Fitting a minibinder to the exposed strand of a DUF2513 protein

An exposed strand poses a double chemical problem: its backbone needs hydrogen-bond partners, while the oily and charged side chains around it need matching neighbors. That was the task on this DUF2513 domain-containing protein from Gammaproteobacteria. All structures and binding outcomes here were computed, and none came from an assay.

Target sequence: MRIDYEFIEQILEVFLNSDSPIVNWQNFDDLDSDKFVFHMEIMADKNLVVGINITGDLCLRNFSKGYPDGYNIILVDWRLTADGHDFAAALTKPDILLTIKDKFRKEGLSAVIDVSKKIASKQVLKLLDE

Starting binder, 89 residues: HKRKVIISILYQYIDDDGHIIEIIVTPITDDDGTRYFLDVFDLNADDPDEPIESDEFDDDERADLEDALADAGLELEETDNGPRVRPLQ

Predicted starting complex, target first:
Amino acid sequence: MRIDYEFIEQILEVFLNSDSPIVNWQNFDDLDSDKFVFHMEIMADKNLVVGINITGDLCLRNFSKGYPDGYNIILVDWRLTADGHDFAAALTKPDILLTIKDKFRKEGLSAVIDVSKKIASKQVLKLLDE
Amino acid sequence: HKRKVIISILYQYIDDDGHIIEIIVTPITDDDGTRYFLDVFDLNADDPDEPIESDEFDDDERADLEDALADAGLELEETDNGPRVRPLQ
């Protein structure tokens, strides 16, 4: 499965638009479970999102008993890390998302994080010069 | 096709030996009612993917599940954010 940066942006919007600091599986509606688990886990690999529990694990698990083709999603709360918020602030800008979709669609998550932040930083620097 | 999703309820604590213990309650509902699986894991064990305890409770055994949790000092509570396992008060 390839990373879908528009789908990552949709996940990030759920966190940003929540009135609560607590987000969990119930805040997501009508999702492809394979696509959701894949993108959440790869975001966690880059320390963008963590579970609120002793291990920090997202608790998005495969069935361990009697059900070999499915997910056992343990109802835990999730939050964006500081790095997650920095990336979200950049990627949720429509012009940055369009640039990523047009020019960086096949790049890895690290490259997309760096490019998104650099574009956003240039926009901020323009405001300081004005 | 989409994979099936089952929602489970977690309680974690650190025991006297410093091991992370996970208690997982899994309700499974079908046409005949709701069954409950209770699994206990030691995440610091040699095989952390194998439960150290496993029990199953049928639809009419909900009180037995609540008794098993209470023996561990826990309760199953419905909240505004969904069901939770938490310490008895």
């Amino acid at each position: 499965m390839r990373i879908d940066y528009e789908f990552i942006e949709q996940i990030l919007e759920v966190f940003l638009n929540s009135d609560s600091p607590i987000v969990n599986w119930q805040n997501f509606d009508d999702l492809d479970s394979d696509k959701f688990v894949f993108h959440m886990e790869i975001m966690a690999d880059k320390n963008l999102v963590v579970g609120i529990n002793i291990t920090g694990d997202l608790c998005l698990r495969n069935f361990s008993k009697g059900y070999p083709d499915g997910y056992n999603i343990i109802l835990v709360d999730w939050r964006l890390t500081a790095d997650g918020h920095d990336f979200a602030a950049a990627l949720t800008k429509p012009d940055i998302l369009l640039t990523i979709k047009d020019k960086f669609r096949k790049e890895g998550l690290s490259a997309v994080i760096d490019v998104s932040k650099k574009i956003a930083s240039k926009q901020v620097l323009k405001l300081l010069d004005e | 096709h989409k994979r099936k999703v089952i929602i489970s309820i977690l309680y974690q604590y650190i025991d006297d030996d410093g091991h992370i213990i996970e208690i997982i309650v899994t309700p499974i509902t079908d046409d005949d009612g709701t069954r409950y699986f209770l699994d206990v894991f030691d995440l610091n064990a040699d095989d952390p993917d194998e439960p150290i305890e496993s029990d199953e409770f049928d639809d009419d055994e909900r009180a037995d599940l609540e008794d098993a949790l209470a023996d561990a000092g826990l309760e199953l509570e419905e909240t505004d954010n969904g069901p939770r396992v938490r310490p008895l008060q």

In the starting model, binder Lys4, Ile6 and Ser8 paired backbone to backbone with target Tyr71, Ile73 and Leu75. Each variant was compared with the parent, meaning the best design up to that point. Swaps always refer to the binder.

1. Asn81Ile left predicted affinity about the same, so the parent stayed. Asn81, in a loop, had only grazed target Asn24, Gln26 and Leu75. Isoleucine likewise skimmed the last two, apparently too distant for its hydrophobicity to matter.

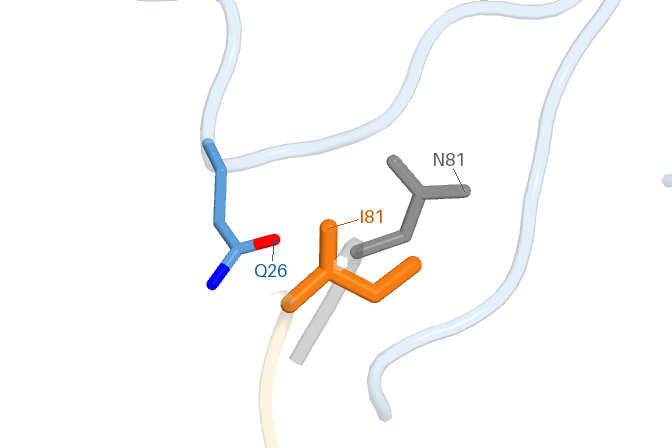
Asn81Ile near target Gln26, with the old side chain gray, the new one orange and target residues blue. These views use one predicted model apiece and draw its polar contacts as dashes; only those that persist from model to model count as bonds in the text.

2. Ile9Tyr was predicted to be tolerated, without displacing the parent. The loop isoleucine had brushed target Ile74, whereas tyrosine rested against Leu75. Possibly offsetting this, binder Lys2 and Arg3 lost contacts with target Asp32 and Ser33, respectively.

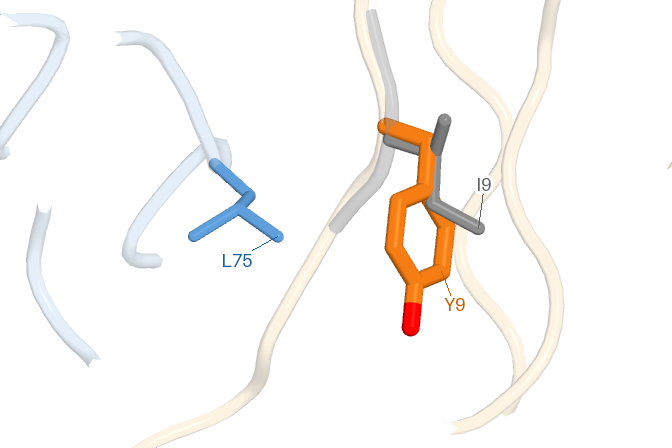
Ile9Tyr beside target Leu75.

3. Pro51Gln + Arg84Trp underperformed in silico and was dropped. Binder Pro51 had lightly touched target Lys65, and Arg84 had formed a salt bridge with target Asp77, which tryptophan cannot do. The variant could not be placed reliably on the target, and neither swap could be singled out.

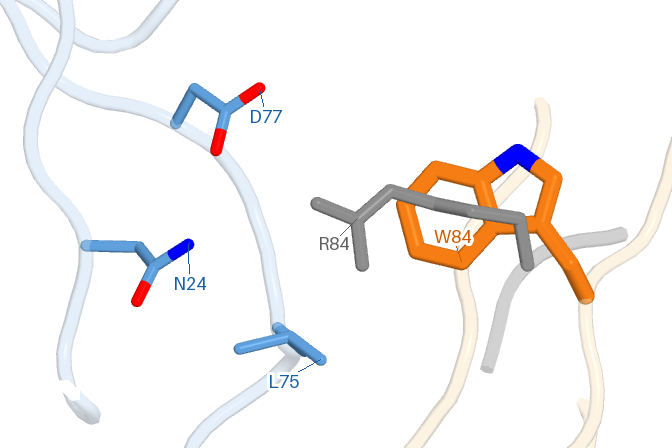
Arg84Trp with target Asn24, Leu75 and Asp77.

4. Val5Tyr made no appreciable difference to predicted binding and was not kept. In the binder's first strand, tyrosine preserved valine's contacts with target Trp25 and Ile73, reached Tyr71 and hydrogen-bonded to Ser33. Binder Lys2 and Arg3 lost interactions nearby, suggesting an even trade.

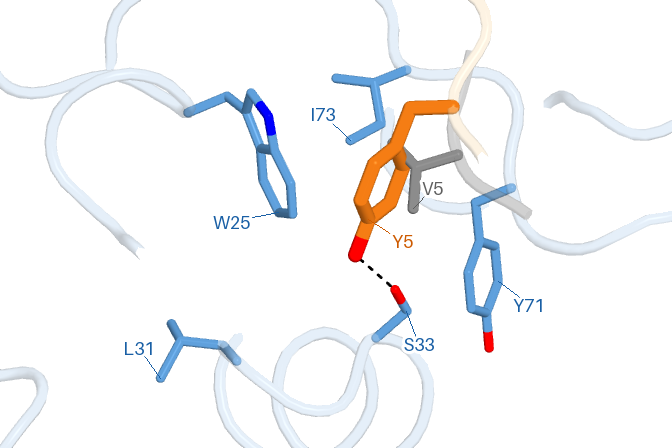
Val5Tyr among target Trp25, Leu31, Ser33, Tyr71 and Ile73.

5. His1Gly + Ile9Asn was expected to enhance affinity greatly and became the parent. His1 had lacked a steady partner, but Gly1 hydrogen-bonded through its backbone to target Asp32. Asn9, like the isoleucine, only skirted the target. Binder Leu10, Thr26 and Asn81 gained contacts with target Asn53, Asn72 and Gln26, respectively, while binder Lys2 and Arg84 lost their salt bridges. The fit seemed to have shifted broadly, and neither swap could be credited alone.

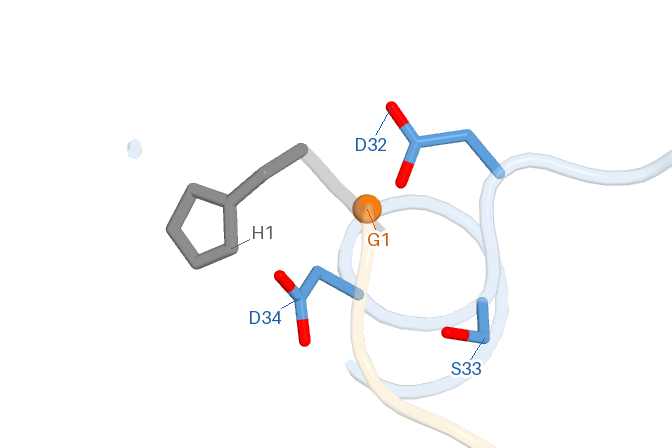
His1Gly near target Asp32, Ser33 and Asp34, with the old binder laid onto the new pose.

6. Lys4Pro was predicted to bind worse and was discarded. Proline kept the backbone bond to target Tyr71 but lay against Gly70 instead of Tyr67. Several gains from the previous variant also disappeared, perhaps because the rigid ring altered the approach to the first strand.

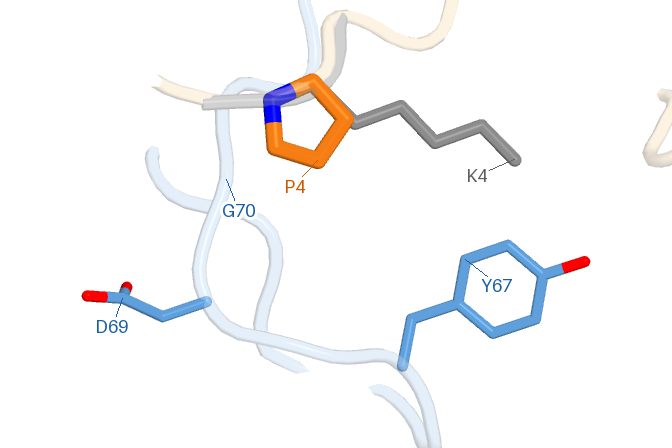
Lys4Pro with target Tyr67, Asp69 and Gly70.

7. With Ile7Val, computed affinity hardly moved, and the parent remained. Isoleucine had nestled against target Trp25 and Ile73, which the shorter valine merely brushed. Snug packing at this strand position seemed to contribute little.

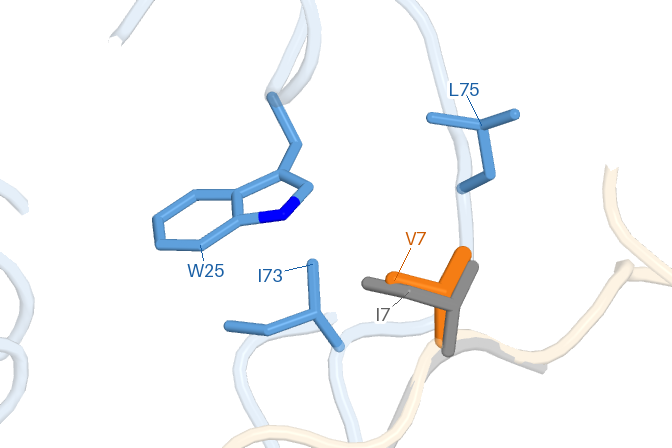
Ile7Val facing target Trp25, Ile73 and Leu75.

8. Ile20Leu was predicted to be very damaging and was rejected. Both isomers touched target Ile54 from the binder's third strand. However, binder Ile14 lost its hold on that same residue, and binder Leu10 left target Asn53. Moving the side-chain branch may have unsettled this hydrophobic cluster.

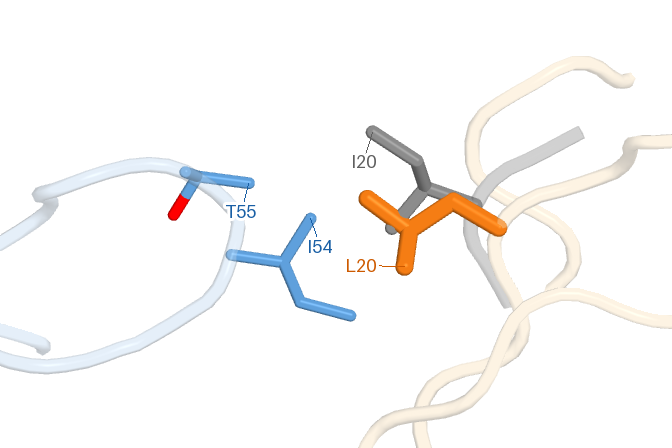
Ile20Leu next to target Ile54 and Thr55.

9. Lys2Asn outperformed the parent in silico and replaced it. Lysine had by now only a glancing contact with target Asp34. Asparagine sat against target Asp32, bonded to it through the binder backbone, and hydrogen-bonded to the Ser33 backbone. Binder Arg3 added a hydrogen bond to target Tyr71. A short polar group apparently suited this acidic patch better than a long, poorly engaged cation.

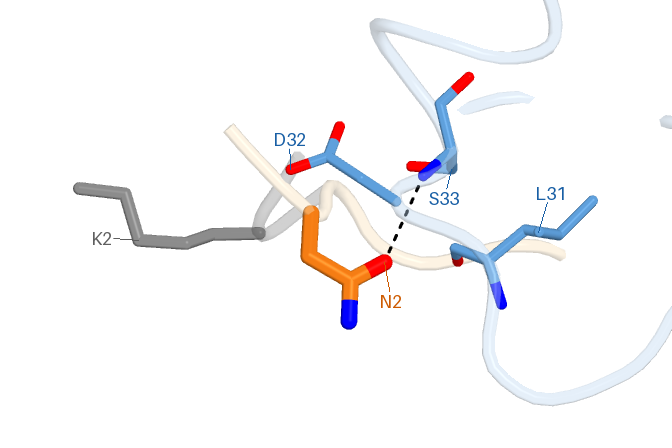
Lys2Asn alongside target Leu31, Asp32 and Ser33.

10. Ile24Ser was expected to reduce affinity sharply, so isoleucine stayed. From the third strand it had covered target Ile74, while serine made no lasting contact. The small hydroxyl side chain probably left that nonpolar surface poorly buried.

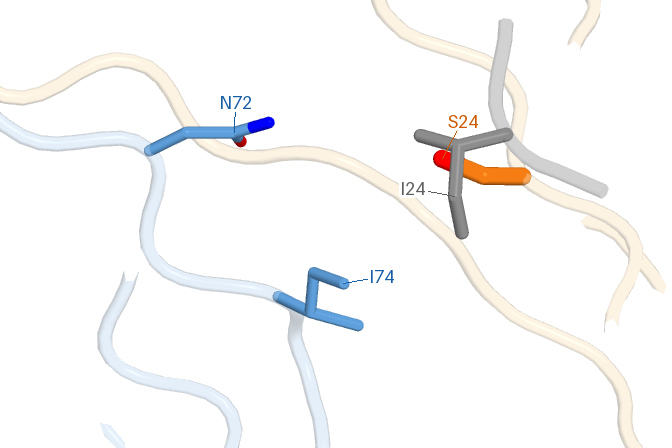
Ile24Ser opposite target Asn72 and Ile74.

11. Ile6Tyr was predicted to bind far better and was carried forward. In the parent, Ile6 had supplied only backbone bonds to target Tyr71 and Ile73. Tyrosine kept these, lay against target Pro68 and Gly70, and hydrogen-bonded to the Asp69 backbone. Binder Thr26 and Asp39 also gained hydrogen bonds to target Tyr67. A long ring with a polar tip seemed well matched to this loop, where proline and glycine offer packing surface beside accessible backbone.

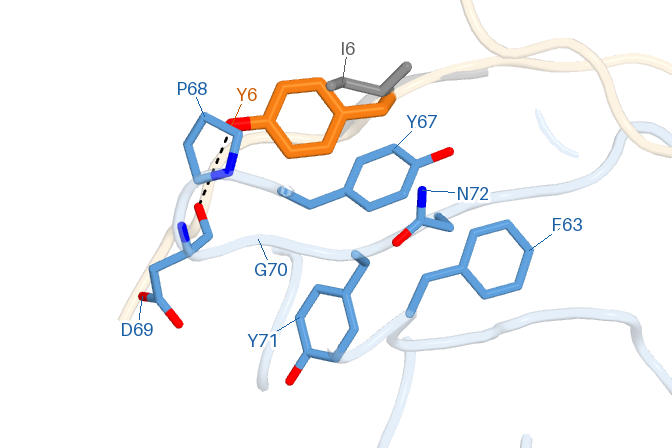
Ile6Tyr with target Phe63 and the stretch from Tyr67 to Asn72.

12. Tyr6His badly underperformed in silico and was set aside. Strand pairing survived, but the contacts with target Pro68, Asp69 and Gly70 vanished, as did the bond from binder Thr26 to target Tyr67. Histidine, though aromatic and polar, was probably too short.

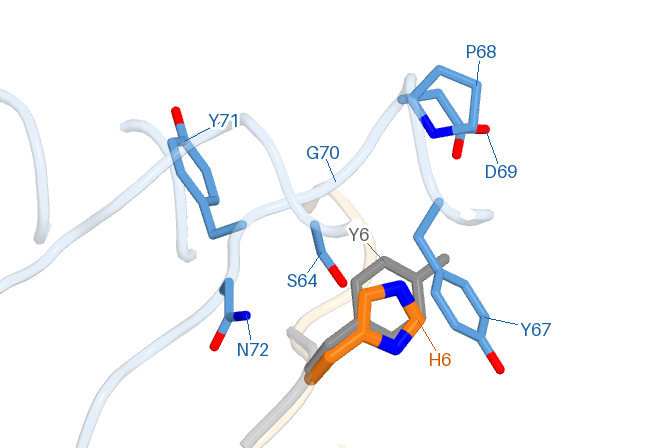
Tyr6His with target Ser64 and the stretch from Tyr67 to Asn72.

13. For Glu22Trp, predicted binding was much worse, and the parent was retained. The third-strand glutamate had formed a salt bridge with target Arg61, whereas tryptophan leaned on target Cys59 and Ile74. Binder Asp49 took over Arg61, but Tyr6 lost its contacts with target Asp69 and Gly70. Added bulk may therefore have mattered as much as lost charge.

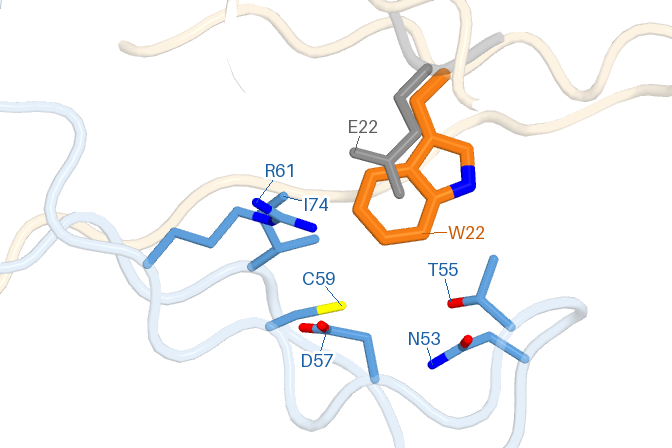
Glu22Trp amid target Asn53, Thr55, Asp57, Cys59, Arg61 and Ile74.

14. Ile7Met + Arg35Pro was expected to reduce affinity severely and was not adopted. Methionine traded isoleucine's contacts with target Ile73 and Leu75 for Trp25. Proline lost arginine's faint touch on target Pro68, and binder Tyr6 slipped from target Asp69 and Gly70. Proline, with no amide hydrogen, might have disturbed the binder's fourth strand, but either swap could have been responsible.

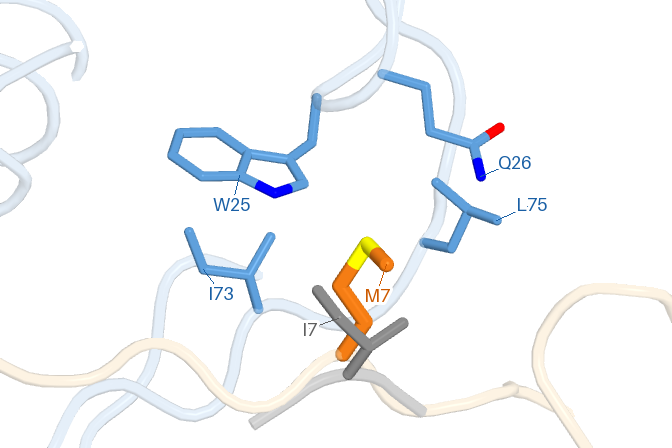
Ile7Met near target Trp25, Gln26, Ile73 and Leu75.

15. Arg3His + Asp39Leu was predicted to be highly damaging and was abandoned. Binder Arg3 had formed salt bridges with target Asp34 and Asp69, while binder Asp39 had hydrogen-bonded to target Tyr67. Histidine is mostly neutral and leucine nonpolar, so both losses were plausible causes. No trustworthy complex emerged to distinguish them.

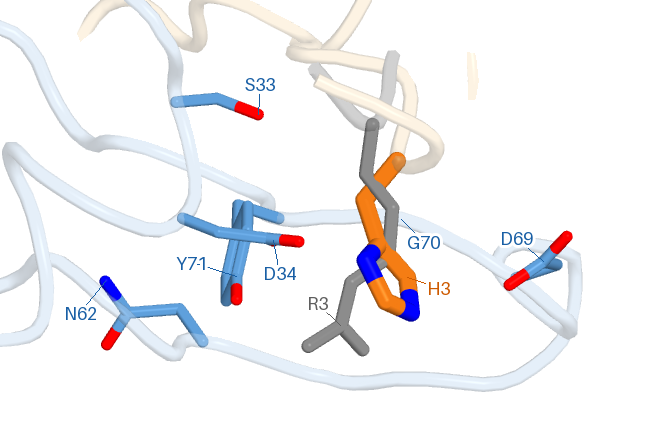
Arg3His with target Ser33, Asp34, Asn62, Asp69, Gly70 and Tyr71.

16. Phe41Ile was predicted to bind worse, leaving the parent in place. Both side chains met target Phe63 from the fourth strand, but binder Tyr6 lost its bond to target Asp69. The larger aromatic face may have supported the target loop better.

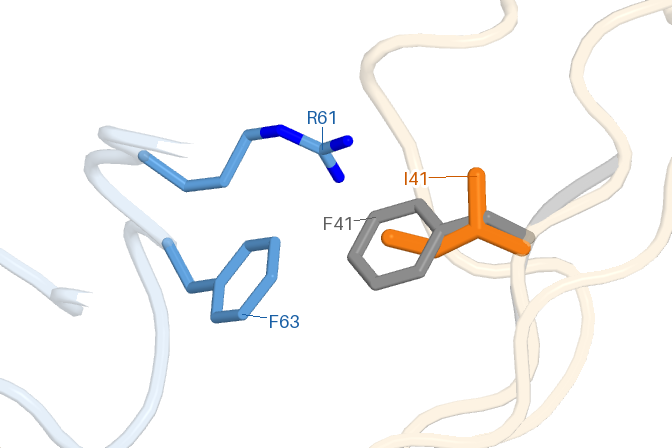
Phe41Ile beside target Arg61 and Phe63.

17. Phe37Leu came out level in silico and was not carried forward. Phenylalanine, also in the fourth strand, had lain against target Gly66 and Tyr67. Leucine met target Phe63 instead, as did binder Tyr6 and Thr26, which lost their hydrogen bonds to the loop. The new packing may have compensated, suggesting those bonds were not indispensable.

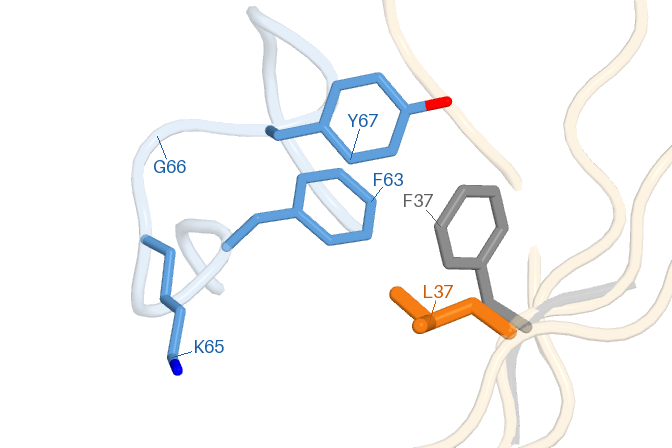
Phe37Leu with target Phe63, Lys65, Gly66 and Tyr67.

18. Tyr6Leu was expected to reduce affinity substantially and was rejected. Leucine maintained strand pairing and touched target Phe63, but gave up Pro68, Asp69 and Gly70. Like isoleucine and histidine, it seemed to lack tyrosine's combination of reach, ring surface and hydroxyl.

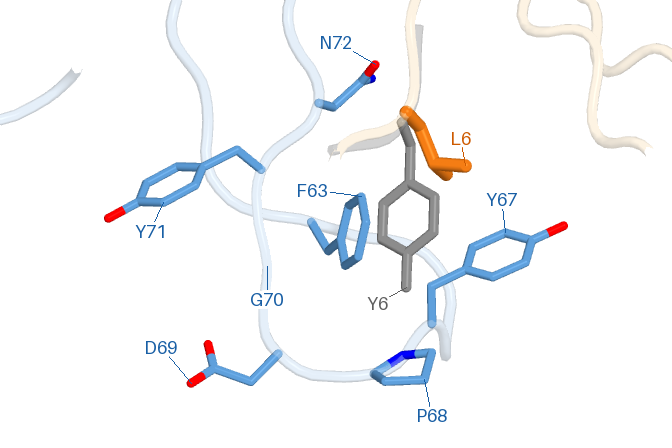
Tyr6Leu with target Phe63 and the stretch from Tyr67 to Asn72.

The best design overall was variant 11, carrying His1Gly + Lys2Asn + Ile6Tyr + Ile9Asn. It was predicted to bind far better than the start, with a confidently modelled interface.

Final binder: GNRKVYISNLYQYIDDDGHIIEIIVTPITDDDGTRYFLDVFDLNADDPDEPIESDEFDDDERADLEDALADAGLELEETDNGPRVRPLQ

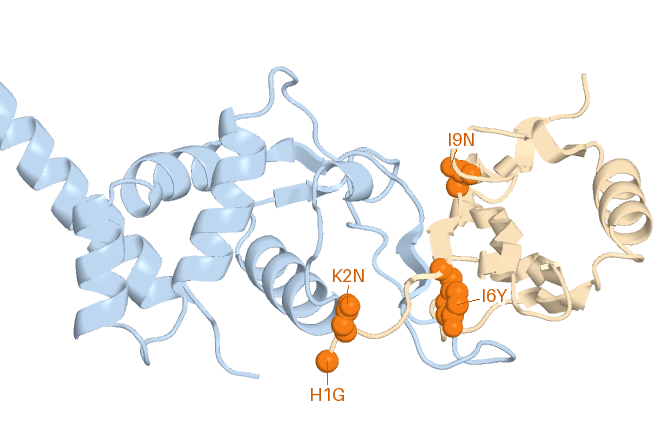
The final complex, with the target pale blue, the binder pale orange and side chains that differ from the start as orange spheres.

The predictions favored a binder strand paired with target Tyr71, Ile73 and Leu75, with tyrosine at binder position 6 reaching the target's Pro68 to Gly70 loop. They also favored binder Ile20 against target Ile54, binder Ile24 over target Ile74, and binder Phe41 against target Phe63. Among polar contacts, they preferred a short asparagine at binder position 2 beside target Asp32 and Ser33, and binder Glu22 opposite target Arg61. Binder Gly1 with Asn9, and Arg3 with Asp39, were supported only as pairs.

Binder positions 5, 7, 9, 37 and 81 each tolerated a single swap, though extra hydrophobic contact there brought no clear predicted gain. The models argued against proline at binder position 4, smaller residues at 6, 24 or 41, tryptophan at 22, and even the seemingly conservative leucine at 20.